A nanobody against the chaperone LcrH/SycD

The starting design is a 119-residue nanobody that sits against a largely helical surface of its target, the type III secretion chaperone LcrH/SycD from Variovorax. All structures and binding outcomes here are computed, and none is a laboratory measurement.

Target: MTSLHSGAERAPNVPAAPDAPGNLDTLLRDLQERVRTVTQRLSEPQLNSIYSAAYNLLQQGAPDRAARMFDMLIGLRPDRARYWHAAGICRRRQEEFAIAVEAFGRAFELDPAFLDCGLMQAESMLLMQRRAEAAQVLDRVEAMAREQGNGPAMARAEGLRELIKGPKA

Starting nanobody: QVKLQESGGGLVQPGGSLRLSCASSVPLNPDWTMGWYRQAPGKQRELVAGITGYRFTYYADSVKGRFTISRDDAKNTVFLQMNSLTTEDTAVYYCNAVNTIYGGYPQYWGQGTQVTVSS

Residues are numbered sequentially along each chain, without an antibody numbering scheme. In the nanobody's CDR1, Pro30 and Asp31 meet target Arg93. In CDR2, Thr52, Tyr54, Phe56 and Tyr58 cover a patch that includes target Arg92, Glu123, Leu127 and Arg156. In CDR3, Thr100, Ile101 and Tyr102 lie along target Tyr51, Tyr55, His85 and Met120. Framework Lys64 pairs with target Glu162, while framework Asp61 sits near the like-charged target Glu158. Each mutant is made from, and compared with, the baseline, meaning the best design so far.

What does Tyr58Leu, in CDR2, do to the starting design?

Result: The substitution is computed to be strongly unfavorable. Tyr58 rests against target Ala155 and Arg156, and with leucine there the nanobody cannot be placed reliably. A flat ring can cover a small alanine and the long arginine side chain together, which the shorter, branched leucine probably cannot.

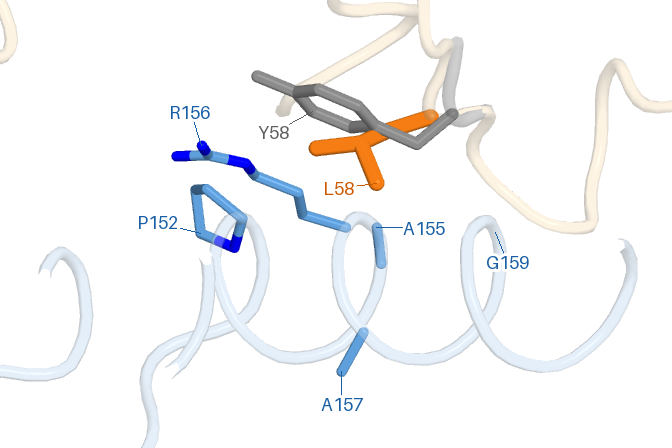
Tyr58Leu laid onto the earlier design's pose near target Ala155 and Arg156, with the old side chain gray, the new one orange and target residues blue. Dashes in these pictures mark polar contacts in a single prediction; the text counts only contacts that most of the models share.

How does a mutant combining Thr52Gly in CDR2 with Gly103Ala in CDR3 fare?

Result: The pair is expected to hurt badly. Thr52 lies against target Glu123, and Gly103 only grazes target His85, Phe114 and Asp116; the mutant has no dependable pose. Adding a glycine can loosen a loop and removing one can strain it, but the two effects cannot be separated here.

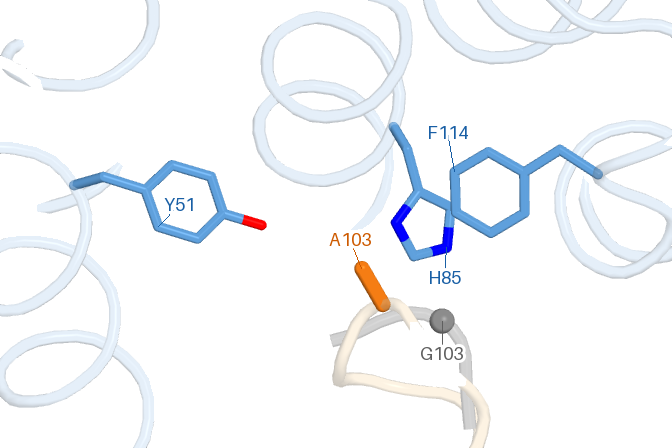
Gly103Ala with target Tyr51, His85 and Phe114.

What follows from Asp31Leu in CDR1?

Result: This is computed to be very unfavorable. Asp31 forms a salt bridge with target Arg93, whereas the mutant's position on the target is uncertain. Leucine is similar in size and branching but has no charge, so the lost pairing is the likely cause.

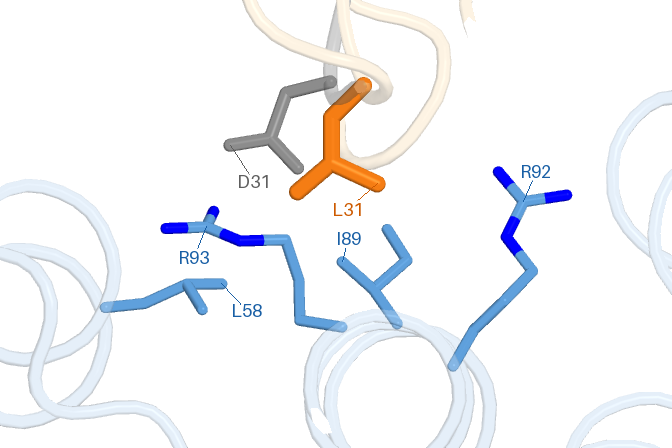
Asp31Leu laid onto the earlier design's pose, beside target Ile89, Arg92 and Arg93.

What happens with Ile101Trp in CDR3?

Result: Predicted binding hardly changes, and the baseline stays. Ile101 contacts target Tyr55, Leu58 and Ile89, and its backbone hydrogen-bonds to His85. Tryptophan keeps the nonpolar contacts, reaches target Phe70 and Ala86, and hydrogen-bonds to Tyr51. However, the His85 bond disappears and the nanobody's Tyr102 leaves target Tyr51. The pocket seems to have room for a large ring, with gains and losses roughly cancelling.

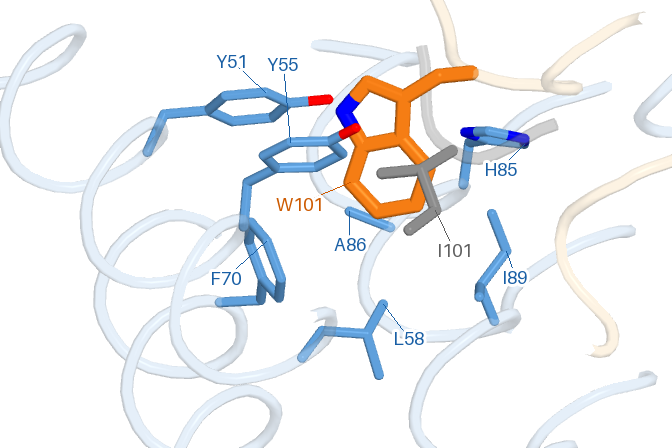
Ile101Trp among target Tyr51, Tyr55, Leu58, Phe70 and Ile89.

How does Val98Glu, near the start of CDR3, compare?

Result: It is expected to help, and this mutant becomes the baseline. Neither valine nor glutamate touches the target consistently, and the only contact change is that the nanobody's Tyr102 loses target Tyr51. The contacts do not explain the gain; an effect on loop shape or overall charge is possible.

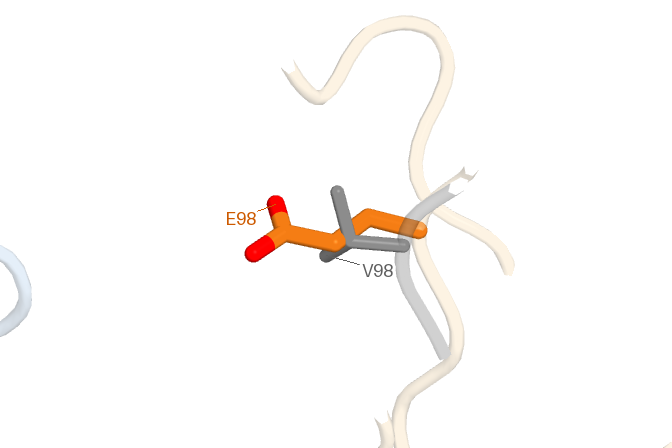
Val98Glu, with no target residue close enough to be drawn.

With Glu98 carried forward, what is the effect of Phe56Gly in CDR2?

Result: The computed effect is highly unfavorable. Phe56 nestles among target Leu127, Leu160, Leu163 and the side chain of Glu123. Glycine leaves nothing to fill this mostly hydrophobic hollow, which plausibly explains why no trustworthy pose emerges.

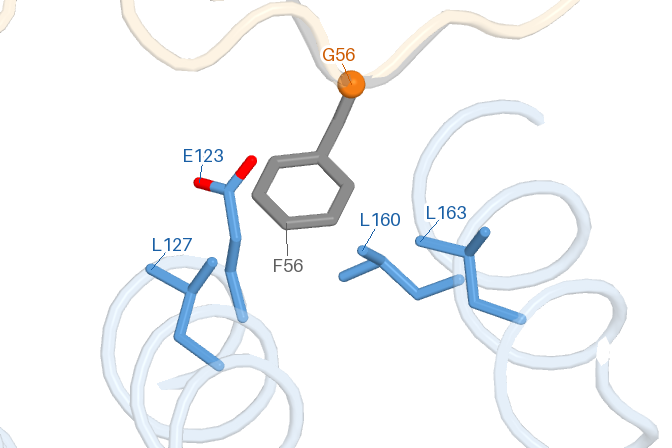
Phe56Gly with target Glu123, Leu127, Leu160 and Leu163.

What about Thr57His, at the next position?

Result: It is computed to be neutral and is not kept. Threonine and histidine both merely brush target Gly159, suggesting that this side chain has little part in the interface. The nanobody's Tyr105 gains a contact with target Phe114, to no evident benefit.

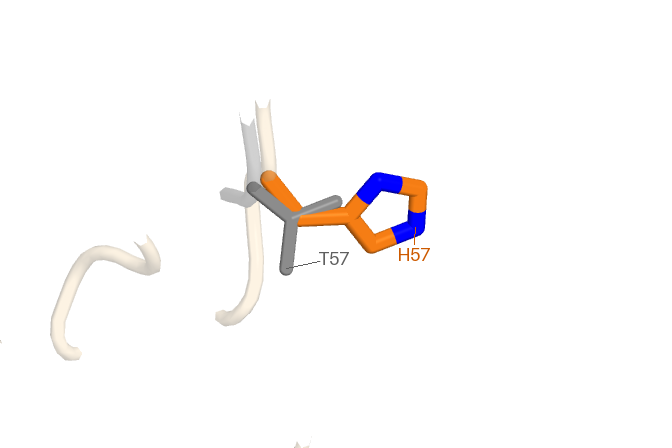
Thr57His, with no target residue near enough to show.

What does Asn99Asp do in CDR3?

Result: The substitution is computed to be favorable and joins Glu98 in the baseline. Asn99 only skims target Tyr55 and Gln59, whereas aspartate settles against Tyr55 and hydrogen-bonds to it. A carboxylate is a good acceptor for a tyrosine hydroxyl, which may contribute. Other nanobody residues shift too: Asp31 reaches target Ile89, the Ile101 backbone bonds to target Tyr51, and Glu98 comes near the like-charged target Asp116.

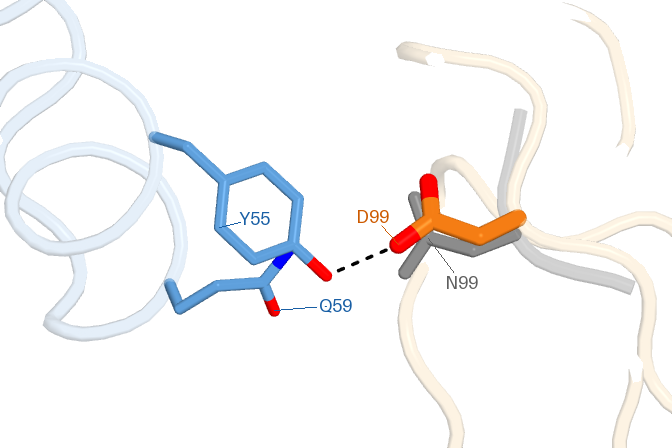
Asn99Asp beside target Tyr55 and Gln59.

How does the baseline respond to Gly104Lys in CDR3?

Result: No real change in binding is expected, so glycine stays. Gly104 lies at the fringe of target Asp116, and lysine finds no lasting partner. A nearby acid does not guarantee a salt bridge, since the new side chain must also point toward it.

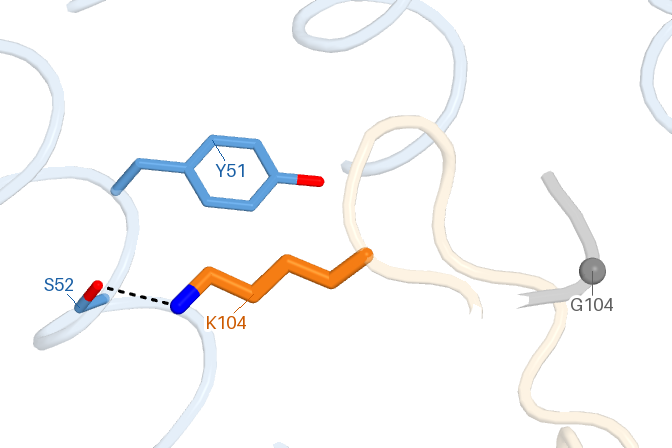
Gly104Lys near target Tyr51 and Ser52, with the old binder laid onto the new pose.

What comes of pairing Thr52Asn with Thr57Ser in CDR2?

Result: Together they are computed to make little difference, and neither is retained. Thr52 now only brushes target Glu123 and Arg156, while asparagine hydrogen-bonds to Glu123. Ser57 stays as marginal to target Gly159 as threonine, and the nanobody's Glu98 is no longer close to target Asp116. The new bond may only replace ones these polar groups would make with water.

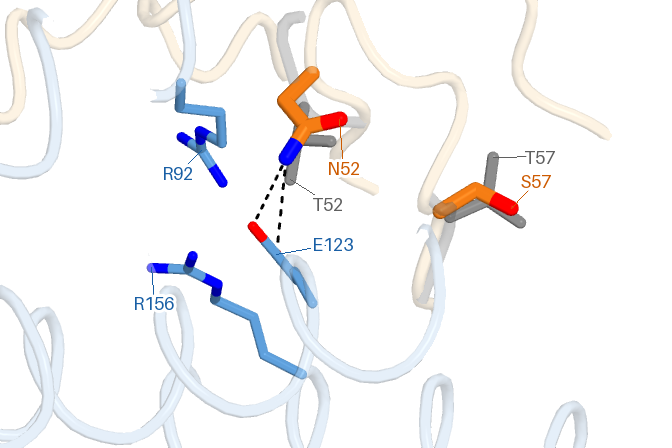
Thr52Asn and Thr57Ser with target Arg92, Glu123 and Arg156.

What is the outcome of Asp31Glu in CDR1?

Result: The mutant is expected to bind about as well as the baseline, which stands. Like aspartate, glutamate contacts target Ile89 and forms the salt bridge with Arg93. The nanobody's Glu98 again loses its proximity to target Asp116. Set beside the leucine mutant, this suggests that charge matters more than exact length at position 31.

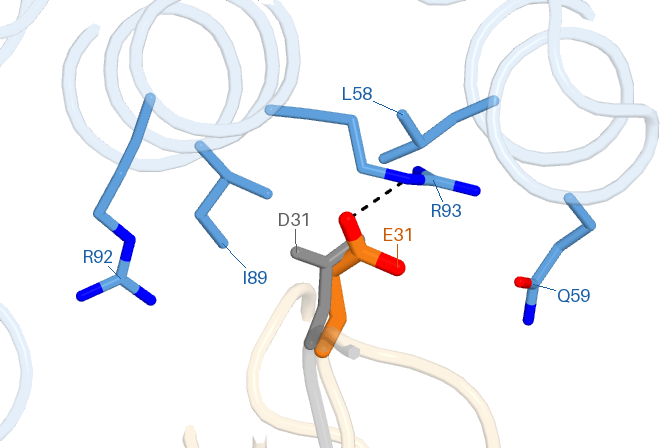
Asp31Glu with target Ile89, Arg92 and Arg93.

How do Tyr58Phe in CDR2 and Asp99Glu in CDR3 fare together?

Result: Computed binding is essentially level, and the baseline is unchanged. Phe58 covers target Ala155 and Arg156 as tyrosine does, so the hydroxyl appears dispensable. Glu99 gives up the hydrogen bond to target Tyr55 and only grazes Gln59. The nanobody's Ile101 loses target Tyr51, Phe70 and Ala86, while its Tyr102 gains target Arg82. Unless something compensates, the Tyr55 bond is not essential, and the negative charge shared by aspartate and glutamate may be what counts at position 99.

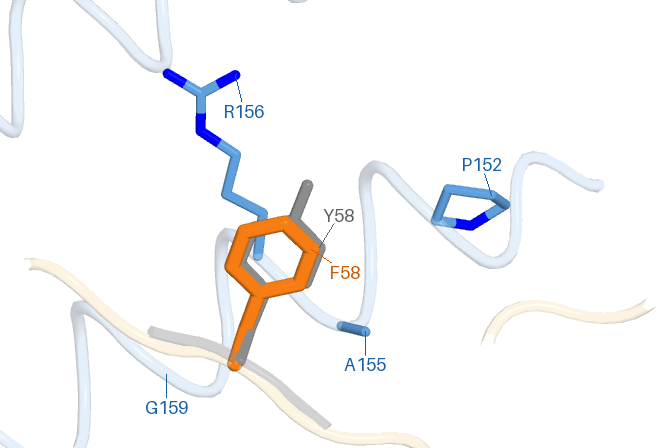
Tyr58Phe with target Pro152, Ala155, Arg156 and Gly159.

What do Thr100Asp and Tyr102Phe, both in CDR3, do in combination?

Result: They are expected to help, and both enter the baseline. Asp100 keeps threonine's backbone hydrogen bond to target His85 and its contact with Met120, and adds a salt bridge to Arg92. The nanobody's Asp31 now pairs with that arginine too. Phe102 stays against target Tyr55 but lacks tyrosine's contact with Tyr51, and the Ile101 backbone bond to Tyr51 is lost. The charge pairing is an appealing explanation, but neither substitution is tested alone.

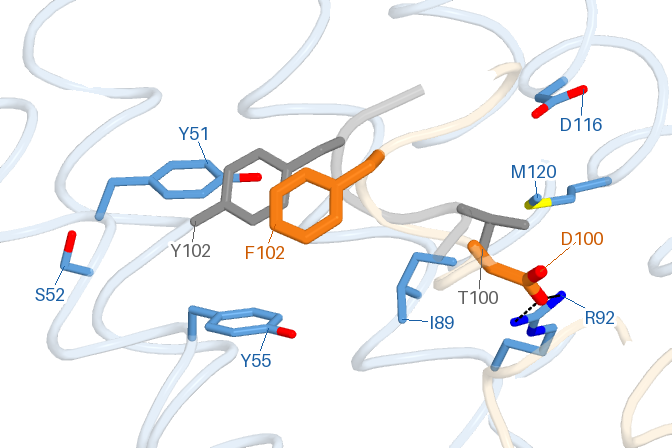
Thr100Asp and Tyr102Phe with target Tyr51, Tyr55, Arg92 and Met120.

What does Phe56Leu in CDR2 do to this baseline?

Result: It is expected to hurt greatly. Leucine touches target Gly159 and Leu160 but loses the ring's contacts with Glu123, Leu127 and Leu163. The nanobody's Tyr54 also loses its hydrogen bond to the backbone of target Arg92, although Thr52 gains one to target Glu123. As with glycine, the hollow is probably underfilled, so being hydrophobic seems insufficient.

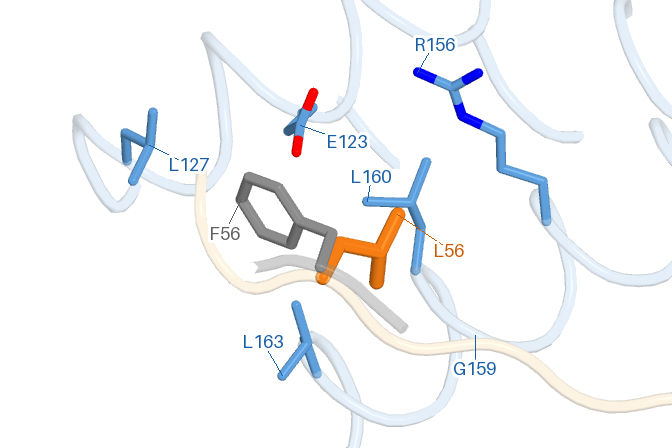
Phe56Leu with target Leu127, Gly159, Leu160 and Leu163.

How does Tyr58Glu in CDR2 turn out?

Result: The substitution is computed to be deeply unfavorable. The ring's contacts with target Ala155 and Arg156 give way to a complex that cannot be modelled with confidence. Glutamate could in principle pair with the arginine, but the outcomes with leucine, phenylalanine and glutamate together point to a need for an aromatic surface.

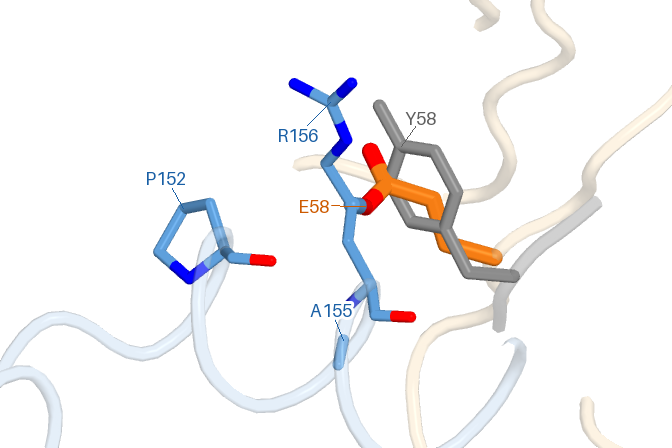
Tyr58Glu with target Pro152, Ala155 and Arg156.

What is the effect of Gly103His in CDR3?

Result: It is expected neither to help nor to hurt, and is not adopted. Glycine sits at the edge of target Phe114 and Asp116, while histidine leans on Phe114. Position 103 can thus take a side chain in this baseline. That casts some suspicion on Thr52Gly in the earlier pair, though alanine itself is never tested alone.

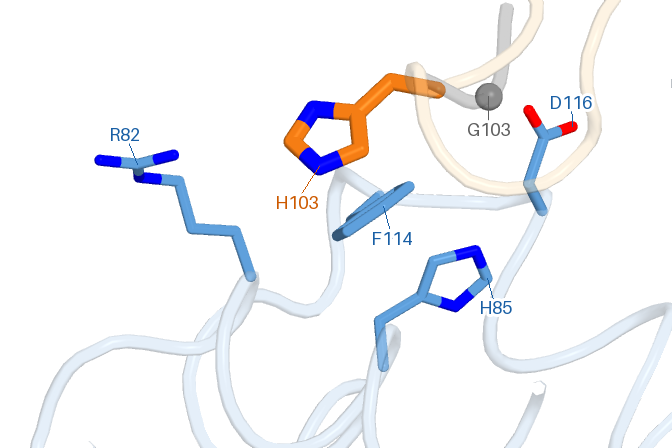
Gly103His with target Arg82, His85, Phe114 and Asp116.

What happens with Thr52Ser in CDR2?

Result: The computed effect is negligible, and threonine remains. Threonine lightly touches target Glu123 and Arg156, and serine only Arg156. Together with the asparagine mutant, this suggests that various small polar side chains serve here.

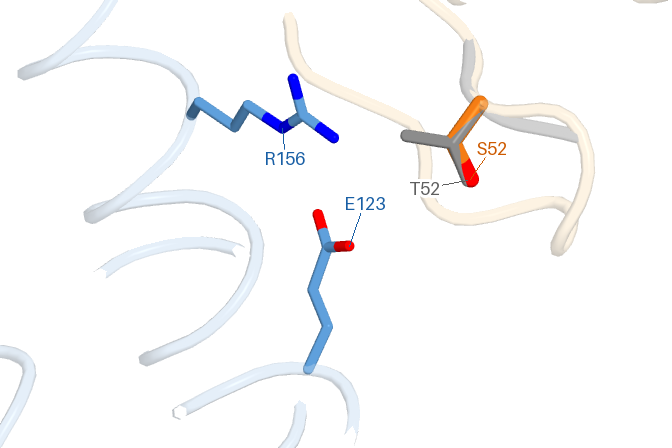
Thr52Ser with target Glu123 and Arg156.

How does Asp31Met in CDR1 fare alongside Gly103His in CDR3?

Result: This mutant is computed to be markedly unfavorable. Methionine still touches target Arg93 but loses aspartate's salt bridges to Arg92 and Arg93 and its contact with Ile89. The nanobody's Pro30 also leaves Arg93. His103 again meets target Phe114, and new contacts from Tyr54 to target Phe97 and Leu127 and from Asp100 to target Ile89 do not compensate. Since Gly103His alone is neutral on the same baseline, losing the charge at position 31 is the likely cause.

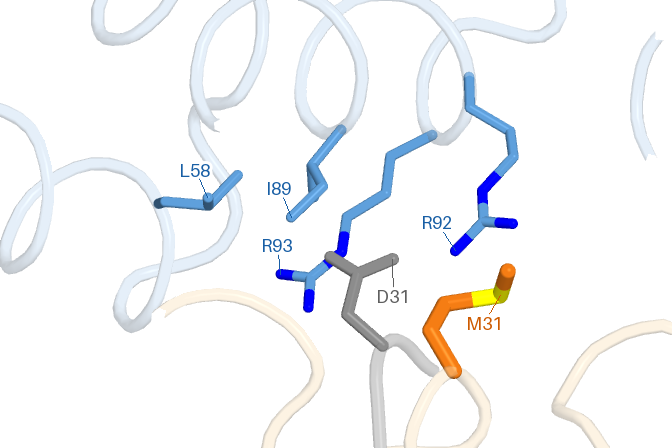
Asp31Met with target Leu58, Ile89, Arg92 and Arg93.

The best design overall carries Val98Glu, Asn99Asp, Thr100Asp and Tyr102Phe, all in CDR3. Its interface is modelled with confidence, and its predicted binding is far better than that of the starting design.

Final nanobody: QVKLQESGGGLVQPGGSLRLSCASSVPLNPDWTMGWYRQAPGKQRELVAGITGYRFTYYADSVKGRFTISRDDAKNTVFLQMNSLTTEDTAVYYCNAEDDIFGGYPQYWGQGTQVTVSS

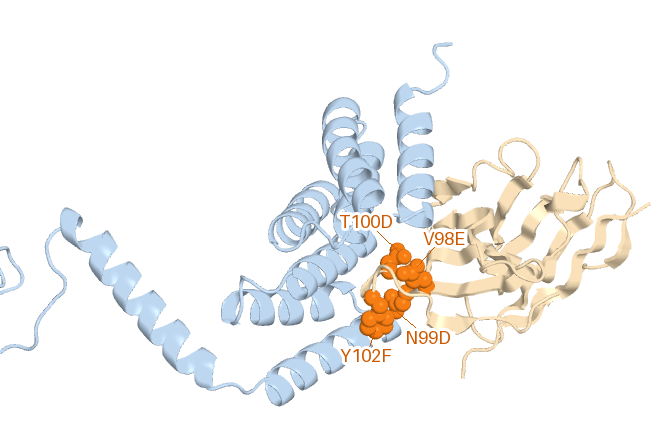
The whole final complex, with the target pale blue, the nanobody pale orange and the side chains that differ from the start as orange spheres.

For this target, the predictions favor a binder with aromatic rings in CDR2 and well-placed acids in CDR1 and CDR3. They call for phenylalanine at nanobody position 56, in the hollow of target Leu127, Leu160 and Leu163, and tyrosine or phenylalanine at 58, over target Ala155 and Arg156. Position 31 needs aspartate or glutamate facing target Arg93.

In CDR3, the predictions favor glutamate at 98, for reasons the contacts leave open, and an acid at 99, near target Tyr55. They also favor Asp100, paired with target Arg92, in combination with Phe102 against Tyr55. Position 101 accepts isoleucine or tryptophan in its nonpolar pocket. Small polar residues suit position 52, and the extra bulk tried singly at 57, 103 and 104 brings no computed gain. The changes to avoid are removing either ring at 56 or 58, putting a hydrophobic residue in place of the acid at 31, and combining glycine at 52 with alanine at 103.